Mutating a minibinder against a Burkholderia phosphatase

The target was a low molecular weight protein-tyrosine-phosphatase from an unclassified Burkholderia.

Target sequence: MNSILVLCEGNVCRSPMAGAILQDKLPQIVVHTAGIRPMIGQPADPVAVGLMAERNLDISLHRAKLLNREKVVAAAVIFVMERWQEQVVLNSFPLARGKVFCLGRDQSSDIPDPYKLGLDAFVKSLSLIDAGVDKWLGPLTHLFKRAQ

Starting binder sequence: SRELRELERILRRLGADPGDRRAVRAYRRAVRRIFENPDLQALEREAIRLIRREARSLPSRAERKRFLARLVEANPGVSTGFEFAVYDMLQAV

This is the structural model for those sequences.
Amino acid sequence: MNSILVLCEGNVCRSPMAGAILQDKLPQIVVHTAGIRPMIGQPADPVAVGLMAERNLDISLHRAKLLNREKVVAAAVIFVMERWQEQVVLNSFPLARGKVFCLGRDQSSDIPDPYKLGLDAFVKSLSLIDAGVDKWLGPLTHLFKRAQ
Amino acid sequence: SRELRELERILRRLGADPGDRRAVRAYRRAVRRIFENPDLQALEREAIRLIRREARSLPSRAERKRFLARLVEANPGVSTGFEFAVYDMLQAV
Repeated sequence: MNSILVLCEGNVCRSPMAGAILQDKLPQIVVHTAGIRPMIGQPADPVAVGLMAERNLDISLHRAKLLNREKVVAAAVIFVMERWQEQVVLNSFPLARGKVFCLGRDQSSDIPDPYKLGLDAFVKSLSLIDAGVDKWLGPLTHLFKRAQ
Repeated sequence: SRELRELERILRRLGADPGDRRAVRAYRRAVRRIFENPDLQALEREAIRLIRREARSLPSRAERKRFLARLVEANPGVSTGFEFAVYDMLQAV
């Protein structure tokens, strides 16, 4: 189990941004993304692409992918954006038990879906993604260092 | 519960002597028993509470660090969430 899996519903807004940020901050760890109900094959939302490009992170080749058992098994940690998504993942993939966490680590754990809500919504969700990633870096570094 | 009382006794031993190898092995076994039962989600929270309480009972920052570092090293790998919780306690010292 050598990877981080980052989920959102569509795999076009939140998880492509969060996945790129995590991959950038943890270059030694493989980061994958998928959707619970993705538009399979769709590119990342143009707003997400633009926001990541401002950080020199290129997600223009991203294509939405469906969550499956193989991705769940390979992941050491699975991040969801909202608490209800955790239960959906566990119902569909019981072997994810004990490794699913909300990316929003503090008291406000849900990262809202910005899809079709405009730039301000994407910036708000991105700010929450940044805060969550920053709080997870220590534990993730510890987890993958110990696993070596 | 019996599992939590056993854990509490082990934690006091490790608080007093983090280098006690027999207590470290007992800790790993006790944690595994708590997480073997899928109905024991509440026991995870209580186990975390017991660890925090023992750490807070230690009089110095150095003692708290040594105790928590030993538990992080001894982690039996049965729950990533439990491991993260203990790791966070160490970082907060």

The structures and the effects of each mutation were all inferred from computational predictions, and none was measured.

The first design combined N75E, T80I, E83K and F84Y, and what they did, basically, was reduce predicted binding. In the starting binder's fifth helix, Thr80 lay against target Phe101 and Leu143, while Phe84 sat in a hydrophobic patch formed by those residues with Val77, Trp136 and Pro139. Binder Glu83 hydrogen-bonded to target His142 and formed a salt bridge with target Arg146, which Asn75 in the binder's fourth helix only grazed. The variant could not be placed reliably on the target, and no single mutation could be blamed. The starting binder remained the current lead.

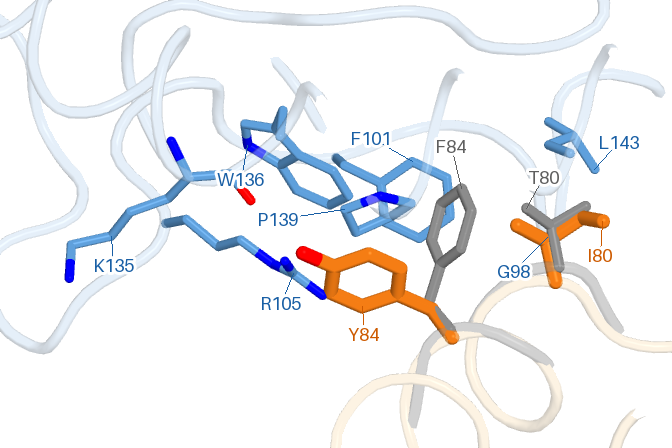
F84Y and T80I are laid onto the earlier pose near target Phe101, Trp136 and Leu143, with old side chains gray, new ones orange and target residues blue. Here and below, any dashes link polar atoms that lie close in one sampled model; the description keeps to bonds found in a majority of the models.

F84M, made alone in the binder, weakened predicted binding. Methionine is hydrophobic, but it is flexible and lacks the flat ring that had rested against target Phe101, Trp136 and Pro139. No dependable pose emerged, though the result suggested that this patch needed a particular shape as well as a greasy side chain.

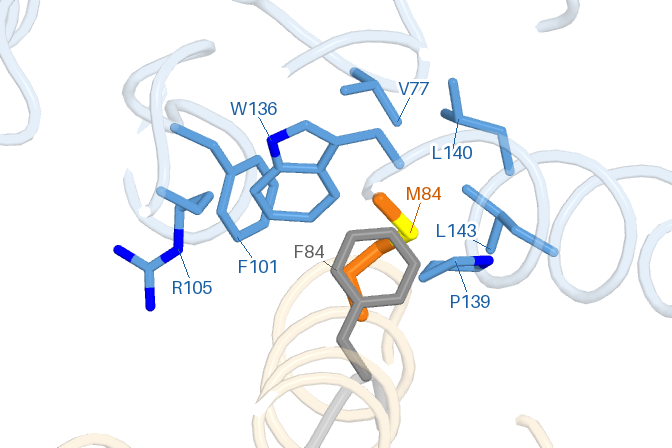
F84M is shown with target Val77, Phe101, Trp136 and Pro139.

After E83F, the binder was predicted to hold the target more tightly than the current lead did. Position 83 gave up its hydrogen bond and salt bridge, and the new ring packed against target His142 and Leu143. Nearby, binder Thr80 gained contact with target Lys99 and a hydrogen bond to the backbone of target Ala76. Exposed salt bridges compete with water, so covering this target helix with a larger side chain may have been worth more than pairing charges. This design became the current lead.

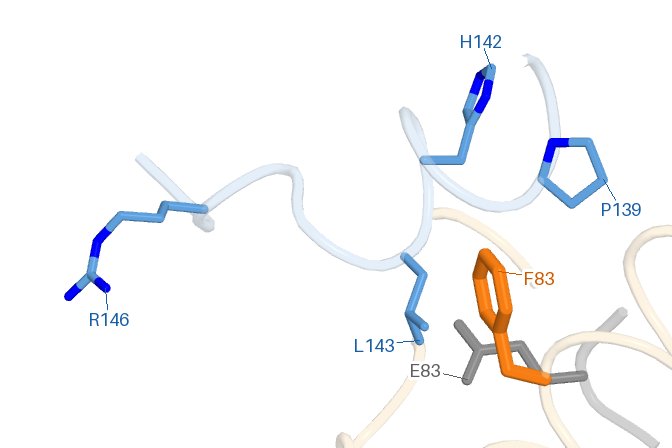
E83F is shown with target His142, Leu143 and Arg146.

The consequence of T80Y with F84S was greatly weakened predicted binding. Serine is too small and polar to replace a ring in the hydrophobic patch, and tyrosine may have crowded the spot where threonine had met target Ala76, Lys99 and Phe101. The two effects could not be separated, and the modelled pose was uncertain.

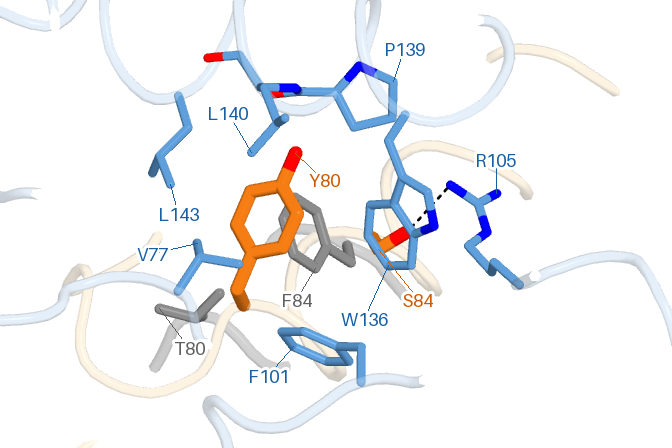
T80Y and F84S are shown with target Val77, Phe101 and Leu143.

Here is what F84D and D88N did to this binder: they lowered its predicted affinity sharply. No trustworthy pose remained, but the old contacts suggested possible costs. Aspartate at 84 would bring a charge into the hydrophobic patch, while neutral asparagine could not keep the salt bridge between binder Asp88, a helical turn further along, and target Arg105.

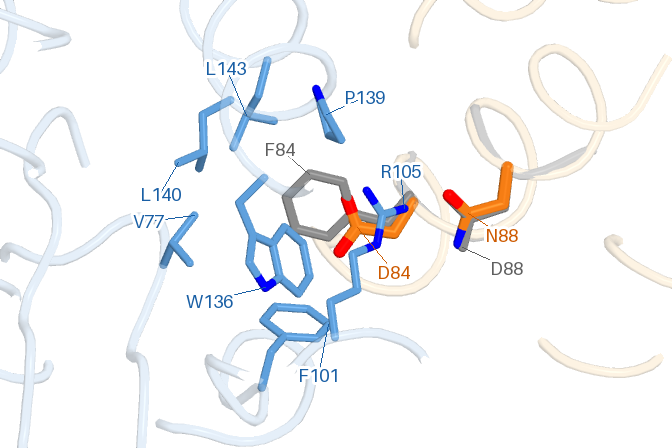
F84D and D88N are laid onto the earlier pose near target Phe101, Arg105 and Trp136.

Introducing F83R gave no real shift in predicted binding. Arginine kept the contact with target Leu143 and traded packing on target His142 for a hydrogen bond to its backbone, while binder Thr80 also reached Leu143. An aromatic ring thus seemed dispensable at 83, perhaps because arginine's long side chain could cover similar ground. The current lead kept Phe83.

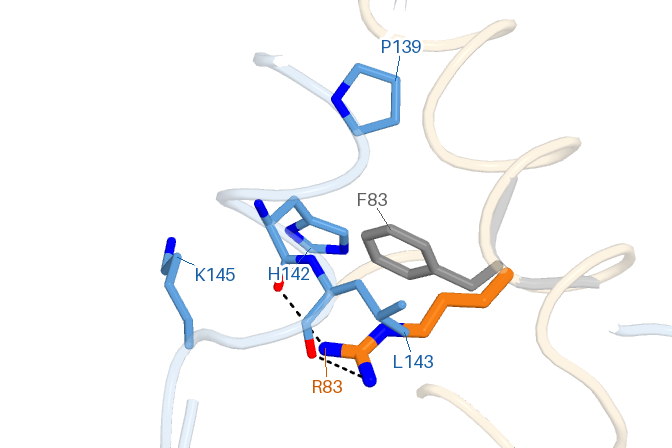
F83R is shown with target Pro139, His142 and Leu143.

What Y87K did was reduce predicted binding severely. Tyr87, in the binder's fifth helix, had lain across target Gly138, Pro139 and His142. Glycine and proline can offer a shallow surface suited to a broad ring, which a thin, charged lysine would probably cover poorly. The variant had no convincing pose, and tyrosine stayed.

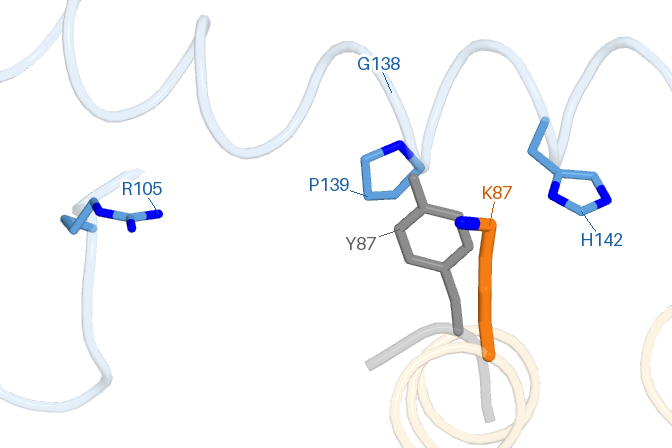
Y87K is shown with target Gly138, Pro139 and His142.

Q41R and V72L, in the binder's third and fourth helices, strengthened predicted binding. Gln41 had only brushed target Arg97, whereas Arg41 packed against it despite their like charges. Position 72 exchanged a glancing contact with target His142 for one with target Arg146, which binder Phe83 now also packed against. The added packing may have outweighed the repulsion, but neither mutation was tested alone. Both entered the current lead.

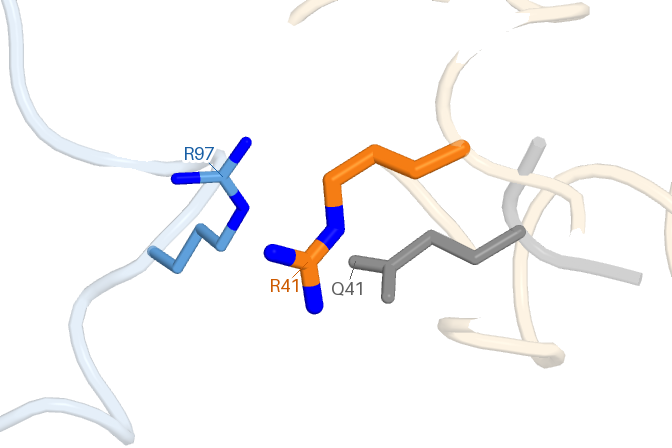
Q41R is shown with target Arg97.

After T80A, the binder was expected to hold on far more tightly than the current lead. Alanine kept the contact with target Phe101 but lost the hydrogen bond to target Ala76. Binder Ser79 settled against target Gly98, and the backbone of binder Asn75 lost a hydrogen bond to target Arg146. A smaller side chain plausibly let the fifth helix seat better, a reading consistent with the poorer designs containing bulky isoleucine or tyrosine here, although those carried other mutations. Ala80 was carried forward.

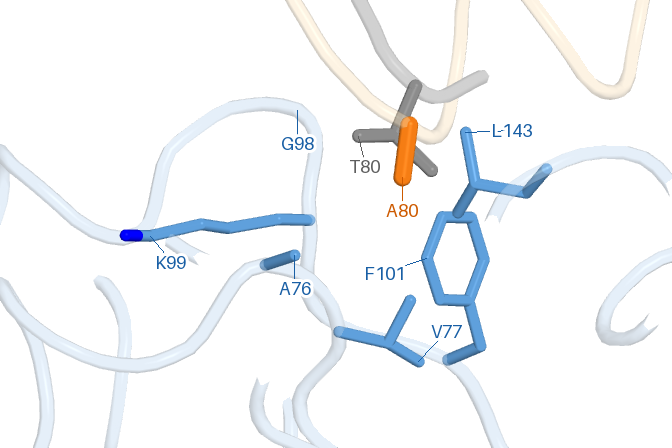
T80A is shown with target Ala76, Gly98, Lys99 and Phe101.

The consequence of E8L, N37G, A85G and M89L was weakened predicted binding. None of these positions, in the binder's first helix, a loop and the fifth helix, touched the target steadily before or after. Yet binder Arg41 and Glu44 lost their packing and salt bridge, respectively, with target Arg97, and binder Ser79 left target Gly98. The glycines may have loosened the binder, but the contacts did not identify a cause.

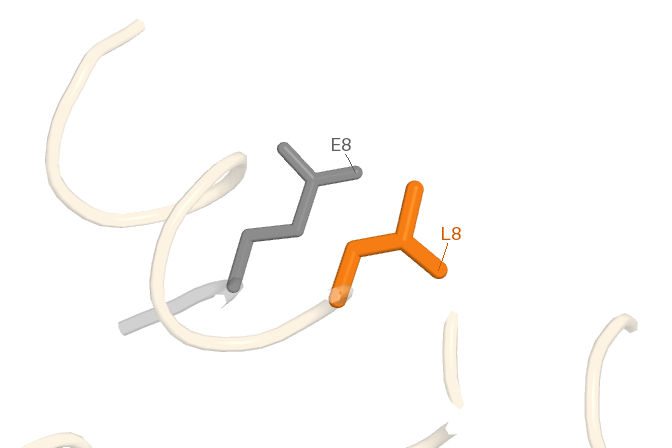
E8L is shown, with no target residue close enough to draw.

Here is what P38I did: it lowered predicted affinity. Neither residue at this binder loop position made steady contact with the target, but the salt bridge from binder Glu44 to target Arg97 disappeared. Proline restricts the backbone, so its removal may have shifted the adjoining third helix. The current lead was unchanged.

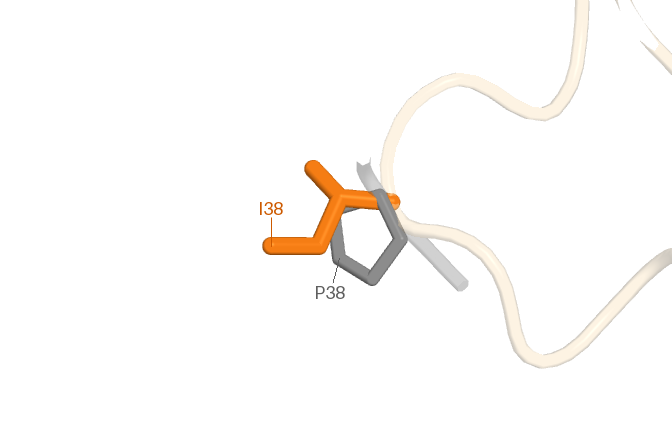
P38I is shown, with no target residue close enough to draw.

Introducing L40W brought a steep decline in predicted binding. Leu40, in the binder's third helix, had made no steady target contact. Tryptophan reached target Arg97 and Gly98, but binder Glu44 again lost its salt bridge. The large ring may have disturbed this edge of the interface more than its new contacts repaid, and the design was set aside.

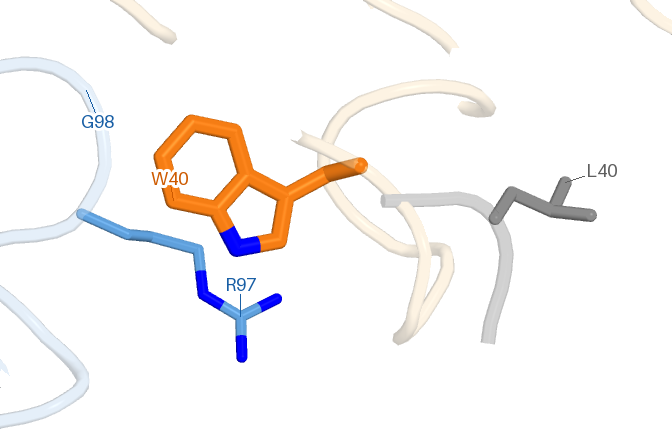
L40W is shown with target Arg97 and Gly98, with the old binder laid onto the new pose.

What P38I, L40W, A42D and P76A did together was boost predicted binding. Binder Trp40 now lay against target Leu90 and Arg97, while Phe35, in the binder's second helix, packed on target Arg97 and Gly98 and hydrogen-bonded to Arg97 through its backbone. Binder Arg41 and Glu44 both let go of Arg97, removing a like-charge pairing along with the salt bridge. The binder's new loop residue Ala76 met target Arg146, whereas Ile38 and Asp42 made no steady contact. Two mutations that had each hurt alone were therefore part of an improvement, possibly because the tryptophan sat differently in this setting. No one mutation could take the credit, and all four entered the current lead.

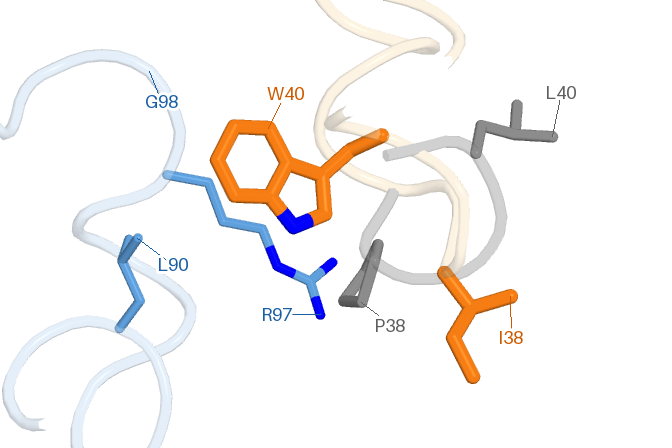
L40W and P38I are shown with target Leu90, Arg97 and Gly98, with the old binder laid onto the new pose.

After W40Q and F83E, the modelled binder held on far more loosely than the current lead. Gln40 made no steady contact, and binder Phe35 lost its hold on target Arg97 and Gly98. Binder Glu83 recovered its hydrogen bond to target His142 and salt bridge with Arg146, and also touched Leu143. Neither these nor new contacts from binder Arg41, Leu72 and Asn75 compensated. Glutamate had already fared worse than phenylalanine at 83, so both mutations may have contributed.

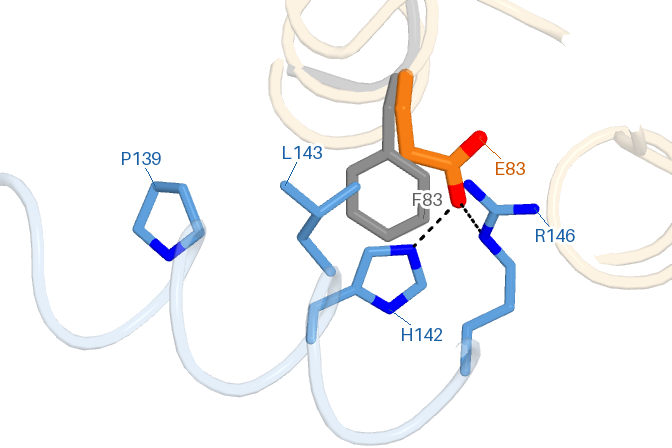
F83E is shown with target His142, Leu143 and Arg146.

The consequence of L72F, A76R, S79R and F83P was greatly weakened predicted binding. Binder Leu72, Ala76 and Phe83 had all packed around target Arg146, and binder Ser79 had skimmed target Gly98. Proline could have distorted the fifth helix, and the arginines could have been repelled by nearby positive charges, but without a reliable pose these remained guesses. None was kept.

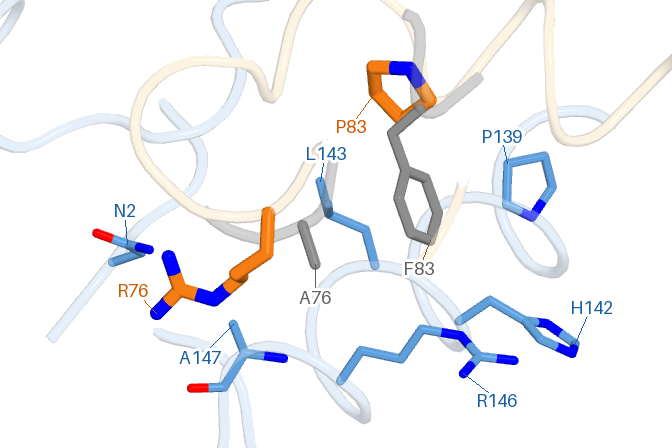
F83P and A76R are laid onto the earlier pose near target His142, Leu143 and Arg146.

The best design overall carried P38I, L40W, Q41R, A42D, V72L, P76A, T80A and E83F. It had a confidently modelled interface and was predicted to bind far better than the starting binder.

Final binder sequence: SRELRELERILRRLGADPGDRRAVRAYRRAVRRIFENIDWRDLEREAIRLIRREARSLPSRAERKRFLARLLEANAGVSAGFFFAVYDMLQAV

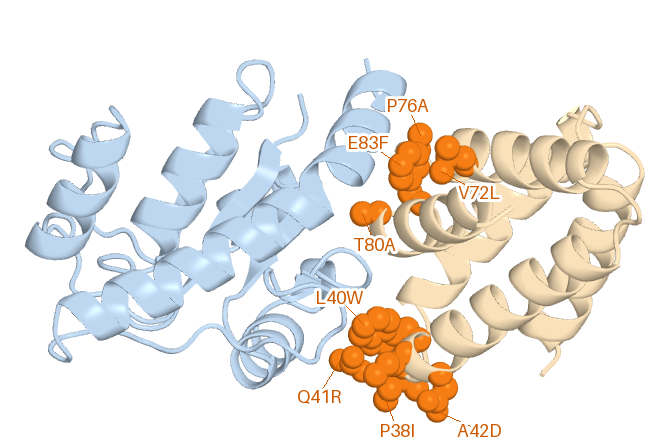
The whole final complex is shown with the target pale blue, the binder pale orange and side chains that differ from the start as orange spheres.

The predictions favored a binder whose fifth helix covered the target's hydrophobic patch, with Phe84 against target Val77, Phe101, Trp136, Pro139 and Leu143, and the ring of Tyr87 over target Gly138, Pro139 and His142. They preferred a small alanine at binder position 80, and phenylalanine or arginine over glutamate at 83. Binder Asp88 retained its salt bridge with target Arg105, although its value was never isolated.

At the edges, the favored design placed binder Phe35 and Trp40 around target Arg97, with tryptophan succeeding only alongside other mutations. Binder Leu72 and Ala76 packed against target Arg146, and binder Glu73 paired with its charge. The predictions argued against replacing the ring at binder position 84 or 87 and, less directly, against bulk at 80 or proline and glycine substitutions within the fifth helix. Overall, they tended to favor well-fitted packing, even at the cost of a hydrogen bond or salt bridge.